The starting design was a nanobody (VHH) directed at a cadherin domain of human Cadherin-23.

Target sequence: DQPSYQEAVFEDVPVGTIILTVTATDADSGNFALIEYSLGDGESKFAINPTTGDIYVLSSLDREKKDHYILTALAKDNPGDVASNRRENSVQVVIQVLDVNDCRPQF

Starting nanobody: QVQLVESGGGLVQAGDSLRVSCAGSGFGDNLKEEGWFRQAPGKEREFVASISRGGSTDYADSVRGRFTISRDNAESMMYLQMNSLKPEDTAVYYCAAKILLARVGRFEIFRTYWGQGTQVTVSS

Predicted complex (target, then binder):
């Protein structure tokens, strides 16, 4: 029942590459400095920048070892000046790992 | 297919001006923000300037007041006007575009696309 998004990356993607950015929308304020992002279990392969929501590659991928990852990105509203009204939201990001020879563009 | 192509780099003297351009295609109405980054030899890529779809701009402190970012939405062109150039501005300048891929619940999912870069060299 958790909303999800699916994306693909090649197994040779360089370490440090930002593969997606997730941001939470806030209809009431738009103060993005109060939103903190976290990633559940990145399996030592993916991490998220807590300020920007950038999800990036932490270590090299190997499709023969694991061909997909299911990541949970969390957005936590800080309490700020609004007393005690804090909530967490999450989105599931499914990453398919592609073989470099199957889908690599020729030019 | 999203493509970004920089042009307009070159060799100039300290104090000169130069304008670099970024031609973008393939993102339709999904552009959230565009910007310029630069990378000098032996250094990490650093933020230079950005412009949102709505026209709001931001600049790194090192270029504020000297550089101006602008965008022509009808032509899908972004520009960086660089005035009063200094040798420390020497770098490969990359354009980048943050493109909306999906909305999922309260989340927006973006990808940042990068151009291949254009060399700017400022000699003293």
């Amino acid at each position: 029942d958790q909303p999800s998004y699916q994306e693909a990356v090649f197994e040779d993607v360089p370490v440090g590459t930002i593969i997606l950015t997730v941001t939470a929308t806030d209809a009431d304020s738009g103060n993005f400095a109060l939103i903190e992002y976290s990633l559940g279990d990145g399996e030592s392969k993916f991490a998220i920048n807590p300020t920007t929501g950038d999800i990036y590659v932490l270590s090299s991928l190997d499709r023969e070892k694991k061909d997909h990852y299911i990541l949970t990105a969390l957005a936590k509203d800080n309490p700020g000046d609004v007393a005690s009204n804090r909530r967490e939201n999450s989105v599931q990001v499914v990453i398919q790992v592609l073989d470099v020879n199957d889908c690599r563009p020729q030019f | 297919q999203v493509q970004l192509v920089e042009s307009g780099g070159g060799l100039v003297q300290a104090g000169d001006s130069l304008r670099v351009s970024c031609a973008g295609s393939g993102f339709g109405d999904n552009l959230k923000e565009e910007g310029w980054f630069r990378q000098a030899p032996g250094k990490e890529r650093e933020f230079v300037a950005s412009i949102s779809r709505g026209g709001s701009t931001d600049y790194a402190d090192s270029v504020r007041g000297r550089f101006t970012i602008s965008r022509d939405n009808a032509e899908s062109m972004m520009y960086l006007q660089m005035n009063s150039l200094k040798p420390e501005d020497t770098a490969v300048y990359y354009c980048a575009a943050k493109i909306l891929l999906a909305r999922v619940g309260r989340f927006e999912i973006f990808r940042t696309y990068w151009g291949q870069g254009t060399q700017v060299t400022v000699s003293s």

All structures and binding effects described here were computed, not measured. Residues are numbered sequentially along each chain, without an antibody numbering scheme.

The nanobody laid its CDR3 loop along a target strand, with binder R106, E108 and F110 pairing backbone to backbone with target T25, T23 and T21, respectively. Binder F107 sat among target A24, A75, N89, S90 and V91, while binder L101, A102 and I109 gathered around target Y5. Salt bridges joined binder R106 to target D77 and binder R111 to target E7. Each mutant was made from, and compared with, the best design so far, called the incumbent.

In the mutant combining L101->F, F107->P and E108->N, predicted recognition of the target was far poorer than in the starting design. No bound arrangement could be modelled reliably. Proline removed the aromatic ring at binder position 107 and may have distorted the neighboring strand pairing, but its effect could not be separated from those of the other replacements.

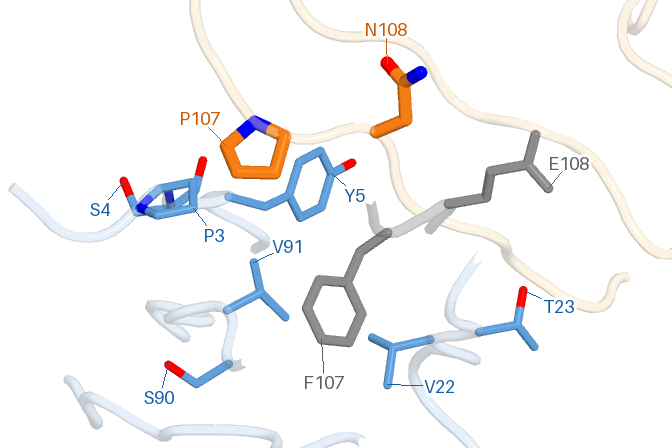
F107->P and E108->N are overlaid on the starting pose near target V22, T23, S90 and V91, with old side chains gray, new ones orange and target residues blue. Here and below, any dashes link polar atoms that lie close in one sampled model; the text goes by what most predictions agree on, which may be fewer bonds.

For the L101->V mutant, the interface was predicted to bind better. Both leucine and valine rested against target Y5, so the contacts did not explain the gain, although the shorter side chain may have fitted beside the ring more easily. This mutant became the incumbent.

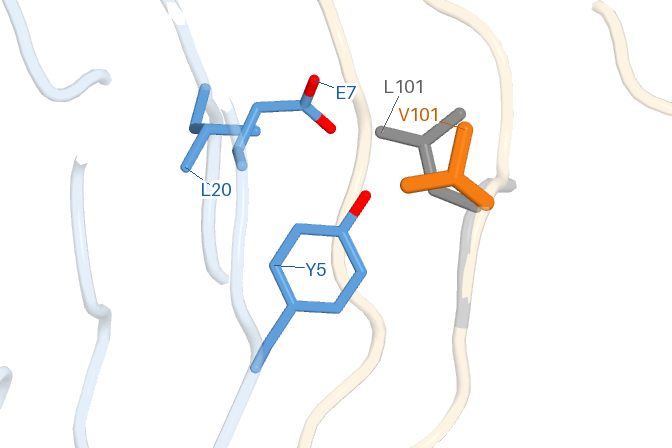
L101->V is shown with target Y5, E7 and L20.

The computed effect of R106->S on binding was essentially neutral. Serine gave up the salt bridge to target D77 and the contacts with target N89, but kept the backbone hydrogen bonds to target T25. This suggested that the main chain mattered more here than the charge. The incumbent was retained.

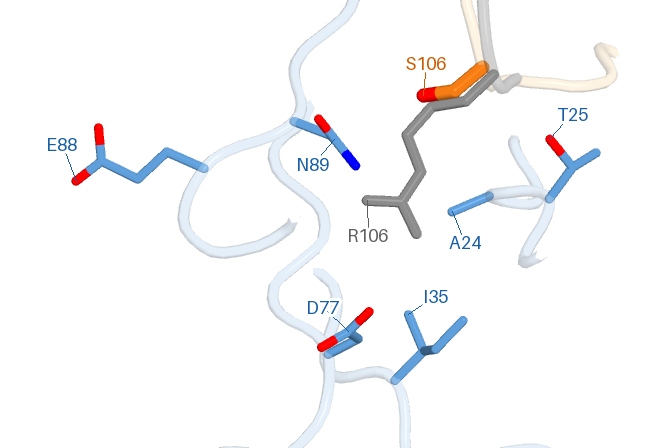
R106->S is shown with target T25, D77 and N89.

In the F107->S mutant, modelled recognition fell far below that of the incumbent. Phenylalanine had lain against target A24, A75, N89, S90 and V91, whereas with serine the nanobody could not be placed with confidence. A small polar side chain probably could not fill this largely nonpolar site, and F107 was kept.

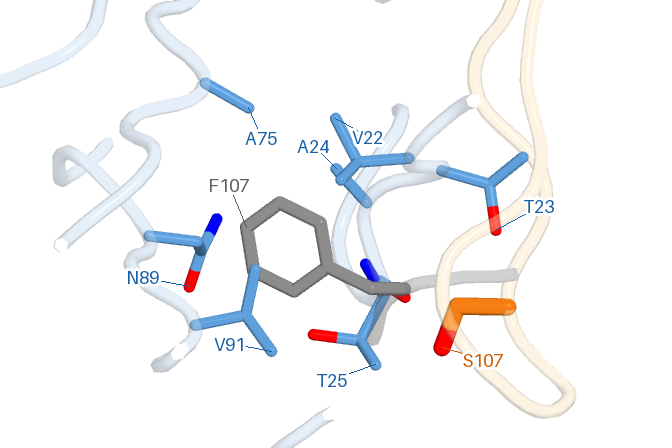
F107->S is shown among target A24, A75, N89 and V91.

The mutant carrying R106->S, I109->E and T112->V was predicted to bind far worse and was discarded. It gave no dependable complex. In the incumbent, I109 had touched target Y5 and V22, while T112 had lain against target I18 and paired with the backbone of target I19. Since R106->S alone was tolerated, suspicion fell on the other replacements, particularly the carboxylate introduced at a hydrophobic contact, though neither was isolated.

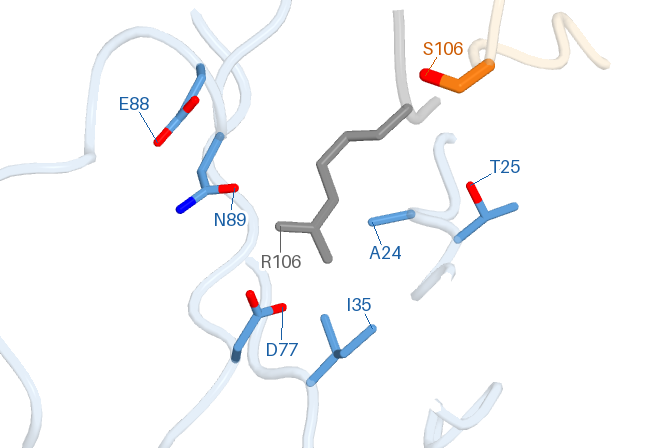
R106->S is overlaid on the incumbent's pose near target T25, D77 and N89.

The predicted effect of R111->N on binding was strongly detrimental. Arginine had packed against target E7 and formed a salt bridge with it, while asparagine only grazed target Y5, E7, I19 and L20. Nearby, binder F110 gained contact with target T23 and binder E108 lost its packing against target T25. The short, neutral amide presumably lacked the reach and charge to engage the glutamate, and arginine stayed.

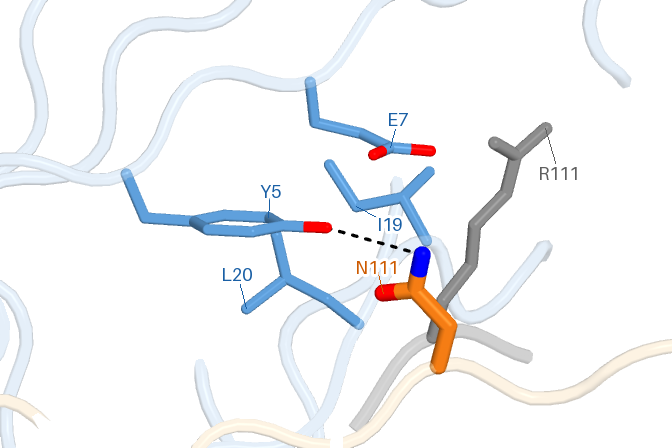
R111->N is shown with target Y5, E7, I19 and L20.

With R106->Y, F107->N and T112->N together, computed recognition was much poorer than in the incumbent, which remained in place. The model settled on no reliable binding mode. Loss of the F107 ring was a plausible cause, given the serine result at that position, but the other replacements may have contributed.

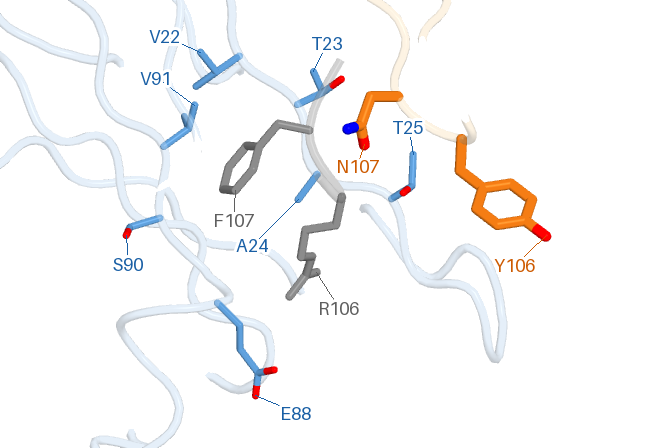
F107->N and R106->Y are overlaid on the incumbent's pose near target A24, T25, S90 and V91.

For the mutant with S56->R, T57->I and V101->L, the interface was predicted to bind worse. Binder positions 56 and 57, in CDR2, made no persistent contact with the target before or after, and position 101 still met target Y5. Undoing the earlier favorable valine replacement could account for the decline, leaving the CDR2 effects unresolved. None of these replacements was kept.

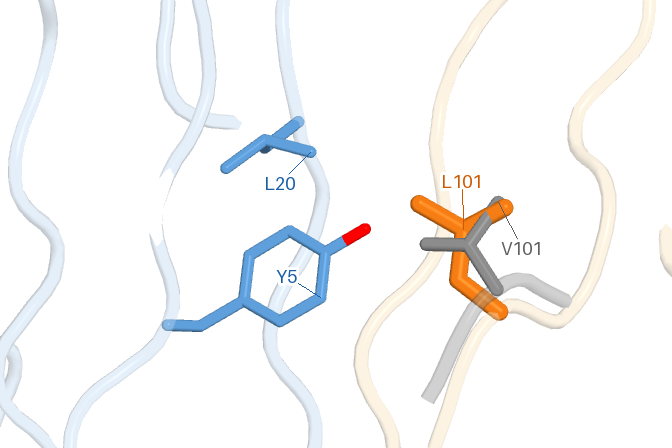
V101->L is shown with target Y5 and L20.

The modelled effect of F107->Y on binding was about neutral. Tyrosine preserved the ring's packing and added hydrogen bonds to the backbone of target A75 and N89. Elsewhere, binder R111 gained contact with target L20, and binder K98 lost contact with target T21. The new hydrogen bonds may only have repaid the cost of removing water from the hydroxyl. Either ring appeared acceptable, and the incumbent kept phenylalanine.

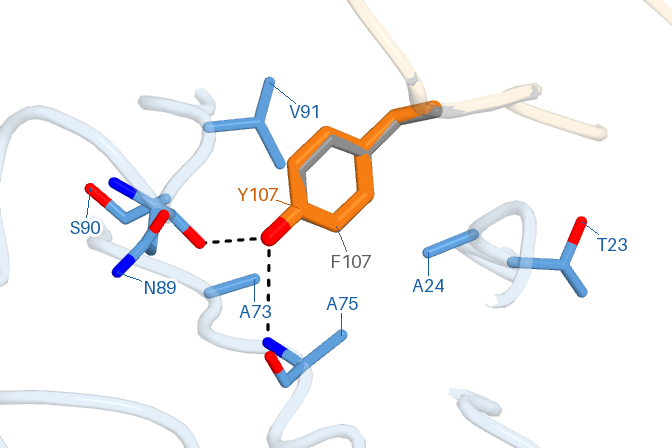
F107->Y is shown among target A24, A75, N89, S90 and V91.

In the mutant combining V104->T, E108->L and R111->K, predicted recognition was improved over the incumbent. Valine had touched target P3, S4 and V91; threonine kept the P3 contact and hydrogen-bonded to the S4 backbone. Leucine, like glutamate, paired with the backbone of target T23 and leaned on target T25. Lysine preserved the salt bridge to target E7 and also lay against target L20. The added hydrogen bond or the lysine packing may have helped, but neither could be credited alone. All three replacements were carried forward.

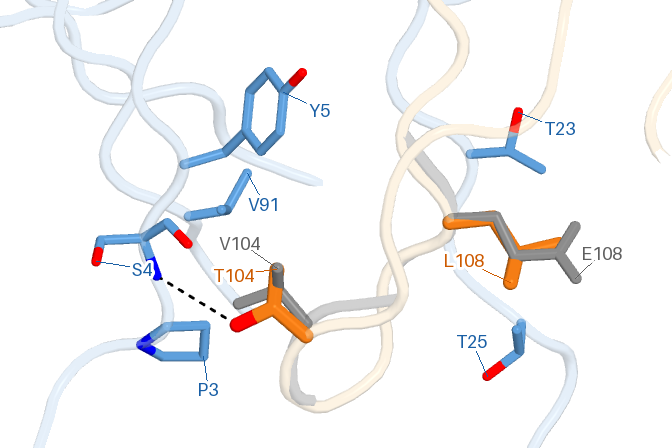
E108->L and V104->T are shown with target P3, S4, T23, T25 and V91.

The K98->T mutant was predicted to bind far worse and was set aside. Lysine, near the start of CDR3, had formed a salt bridge with target D54, whereas threonine made no lasting contact with the target. A long side chain seemed necessary to reach the target from here, although charge, length and effects on loop shape were not distinguished.

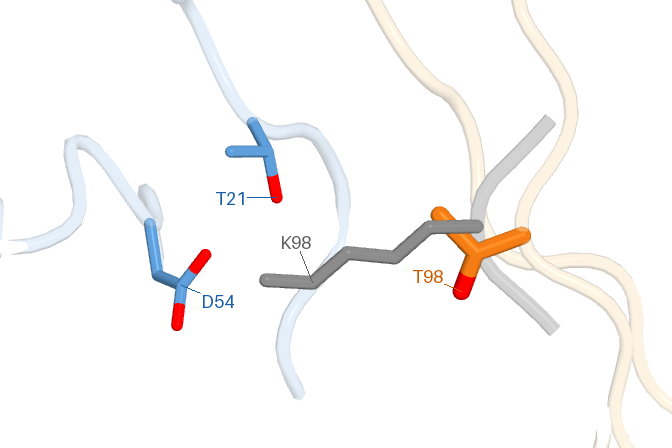
K98->T is shown with target T21 and D54.

The computed effect of T112->W on binding was favorable. Tryptophan kept the backbone pairing with target I19, extended the packing from target I18 to I19 and L20, and hydrogen-bonded to target T21. The broad indole probably covered this hydrophobic stretch more fully. Binder K98 lost its salt bridge to target D54, so that bridge was apparently dispensable in this setting. The mutant became the new incumbent.

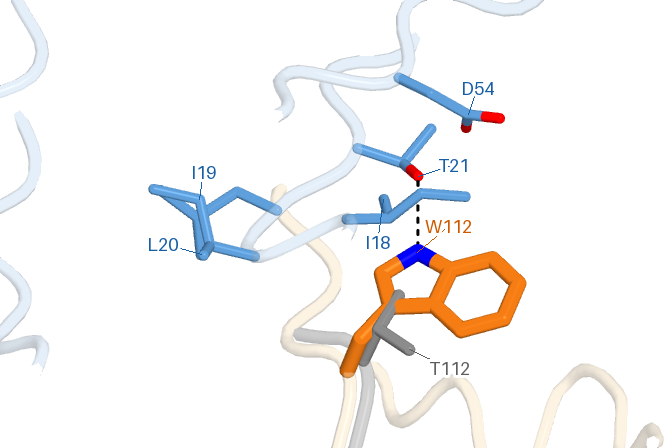
T112->W is shown with target I18, I19, L20, T21 and D54.

In the R106->N mutant, predicted recognition was roughly equal to that of the incumbent, which was retained. Arginine had by now formed salt bridges with target D26 and D77. Asparagine lost both, yet still touched target D26, hydrogen-bonded to target N89 and paired with the backbone of target T25. Charge again seemed to add little here.

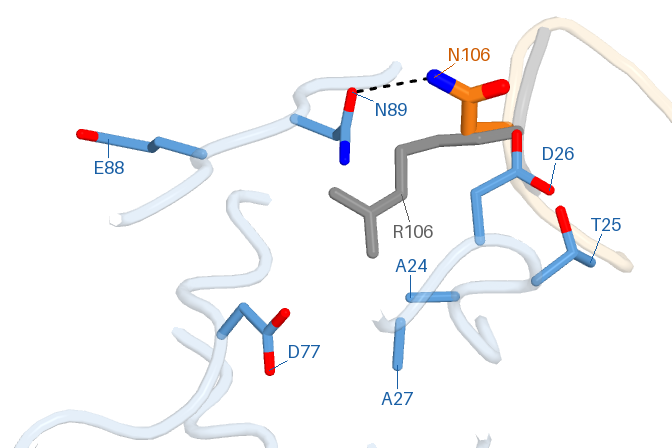
R106->N is shown with target T25, D26, D77 and N89.

For the L108->E mutant, the interface was expected to bind much as before. Backbone pairing with target T23 persisted, while the packing against target T25 was lost, as was the hydrogen bond from binder T104 to target S4. Neither lost contact therefore looked critical, and leucine was probably not the main source of the earlier three-replacement gain. L108 nonetheless stayed.

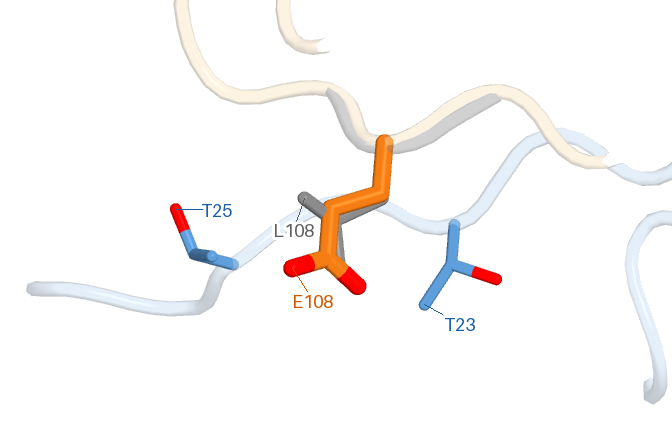
L108->E is shown with target T23 and T25.

The predicted effect of R106->P on binding was close to neutral. Proline lost the salt bridges but kept the backbone hydrogen bonds to target T25 and a contact with target N89. Because proline has no amide hydrogen, this position presumably bonded through its carbonyl oxygen. The incumbent was unchanged.

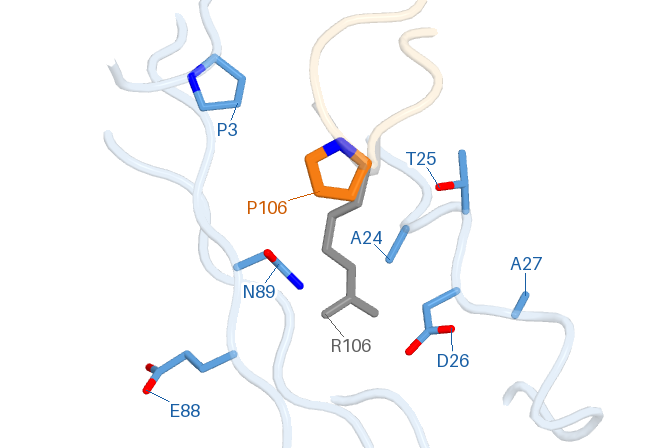
R106->P is shown with target T25, D26 and N89.

In the W112->I mutant, modelled recognition was far poorer than in the incumbent. Isoleucine retained the packing against target I18 and I19 and the backbone pairing, but lost the contact with target L20 and the hydrogen bond to target T21. Hydrophobicity alone thus seemed insufficient without the indole's breadth and hydrogen-bonding ability, and tryptophan was kept.

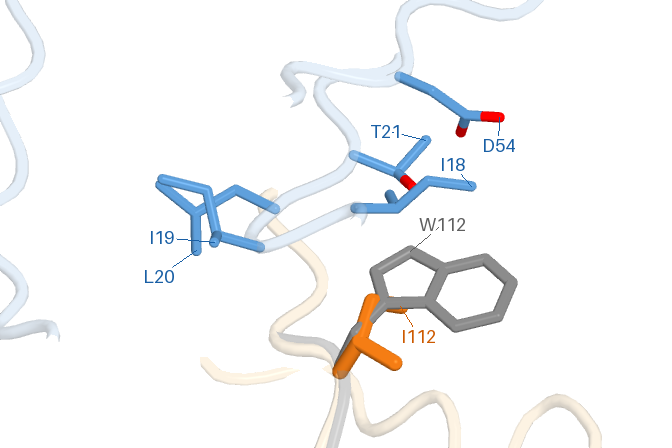
W112->I is shown with target I18, I19, L20 and T21.

The mutant with G105->P, F110->P and K111->R was predicted to bind far worse and was rejected. No trustworthy pose emerged. Binder G105 had only brushed target P3, and arginine at position 111 had served in earlier incumbents. Binder F110, however, had both packed against target T21 and paired with its backbone. Proline there may have broken the pairing, although stiffening the loop at position 105 could also have been responsible.

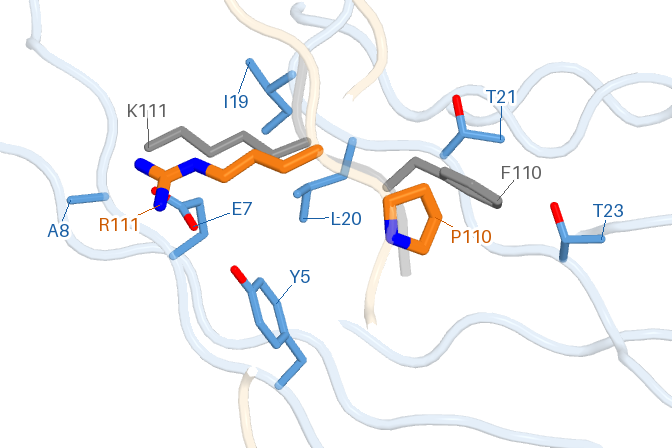
F110->P and K111->R are overlaid on the incumbent's pose near target E7, L20, T21 and T23.

The best design overall carried L101->V, V104->T, E108->L, R111->K and T112->W. It was predicted to bind far better than the starting design, and its interface was modelled with confidence.

Final nanobody: QVQLVESGGGLVQAGDSLRVSCAGSGFGDNLKEEGWFRQAPGKEREFVASISRGGSTDYADSVRGRFTISRDNAESMMYLQMNSLKPEDTAVYYCAAKILVARTGRFLIFKWYWGQGTQVTVSS

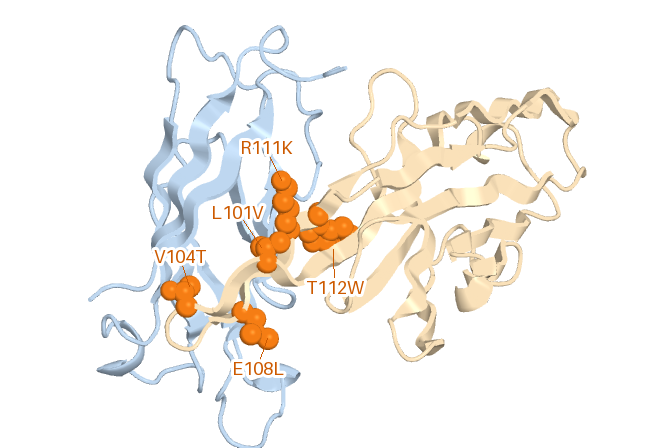
The final complex is shown with the target pale blue, the binder pale orange and the side chains that differ from the start as orange spheres.

Taken together, the predictions favored a CDR3 whose backbone at positions 106, 108, 110 and 112 paired with target T25, T23, T21 and I19. On that frame they favored phenylalanine or tyrosine at binder position 107, a long cation at 111 facing target E7, and tryptophan at 112 across target I18 to T21. Valine was preferred to leucine at 101, and lysine to threonine at 98, where the final lysine rested against target T21. Binder I109 supplied hydrophobic contact with target Y5 and V22, and framework F37 and W114 met target I18, though none of these was tested alone. Threonine at 104 was favored only as part of a combination.

Binder position 106 tolerated arginine, serine, asparagine or proline, and 108 accepted leucine or glutamate. The predictions argued against small polar side chains at 107, short neutral ones at 98 and 111, and isoleucine in place of W112. Less certainly, because these came with other replacements, they also argued against an acid at 109 and proline at 107 or 110.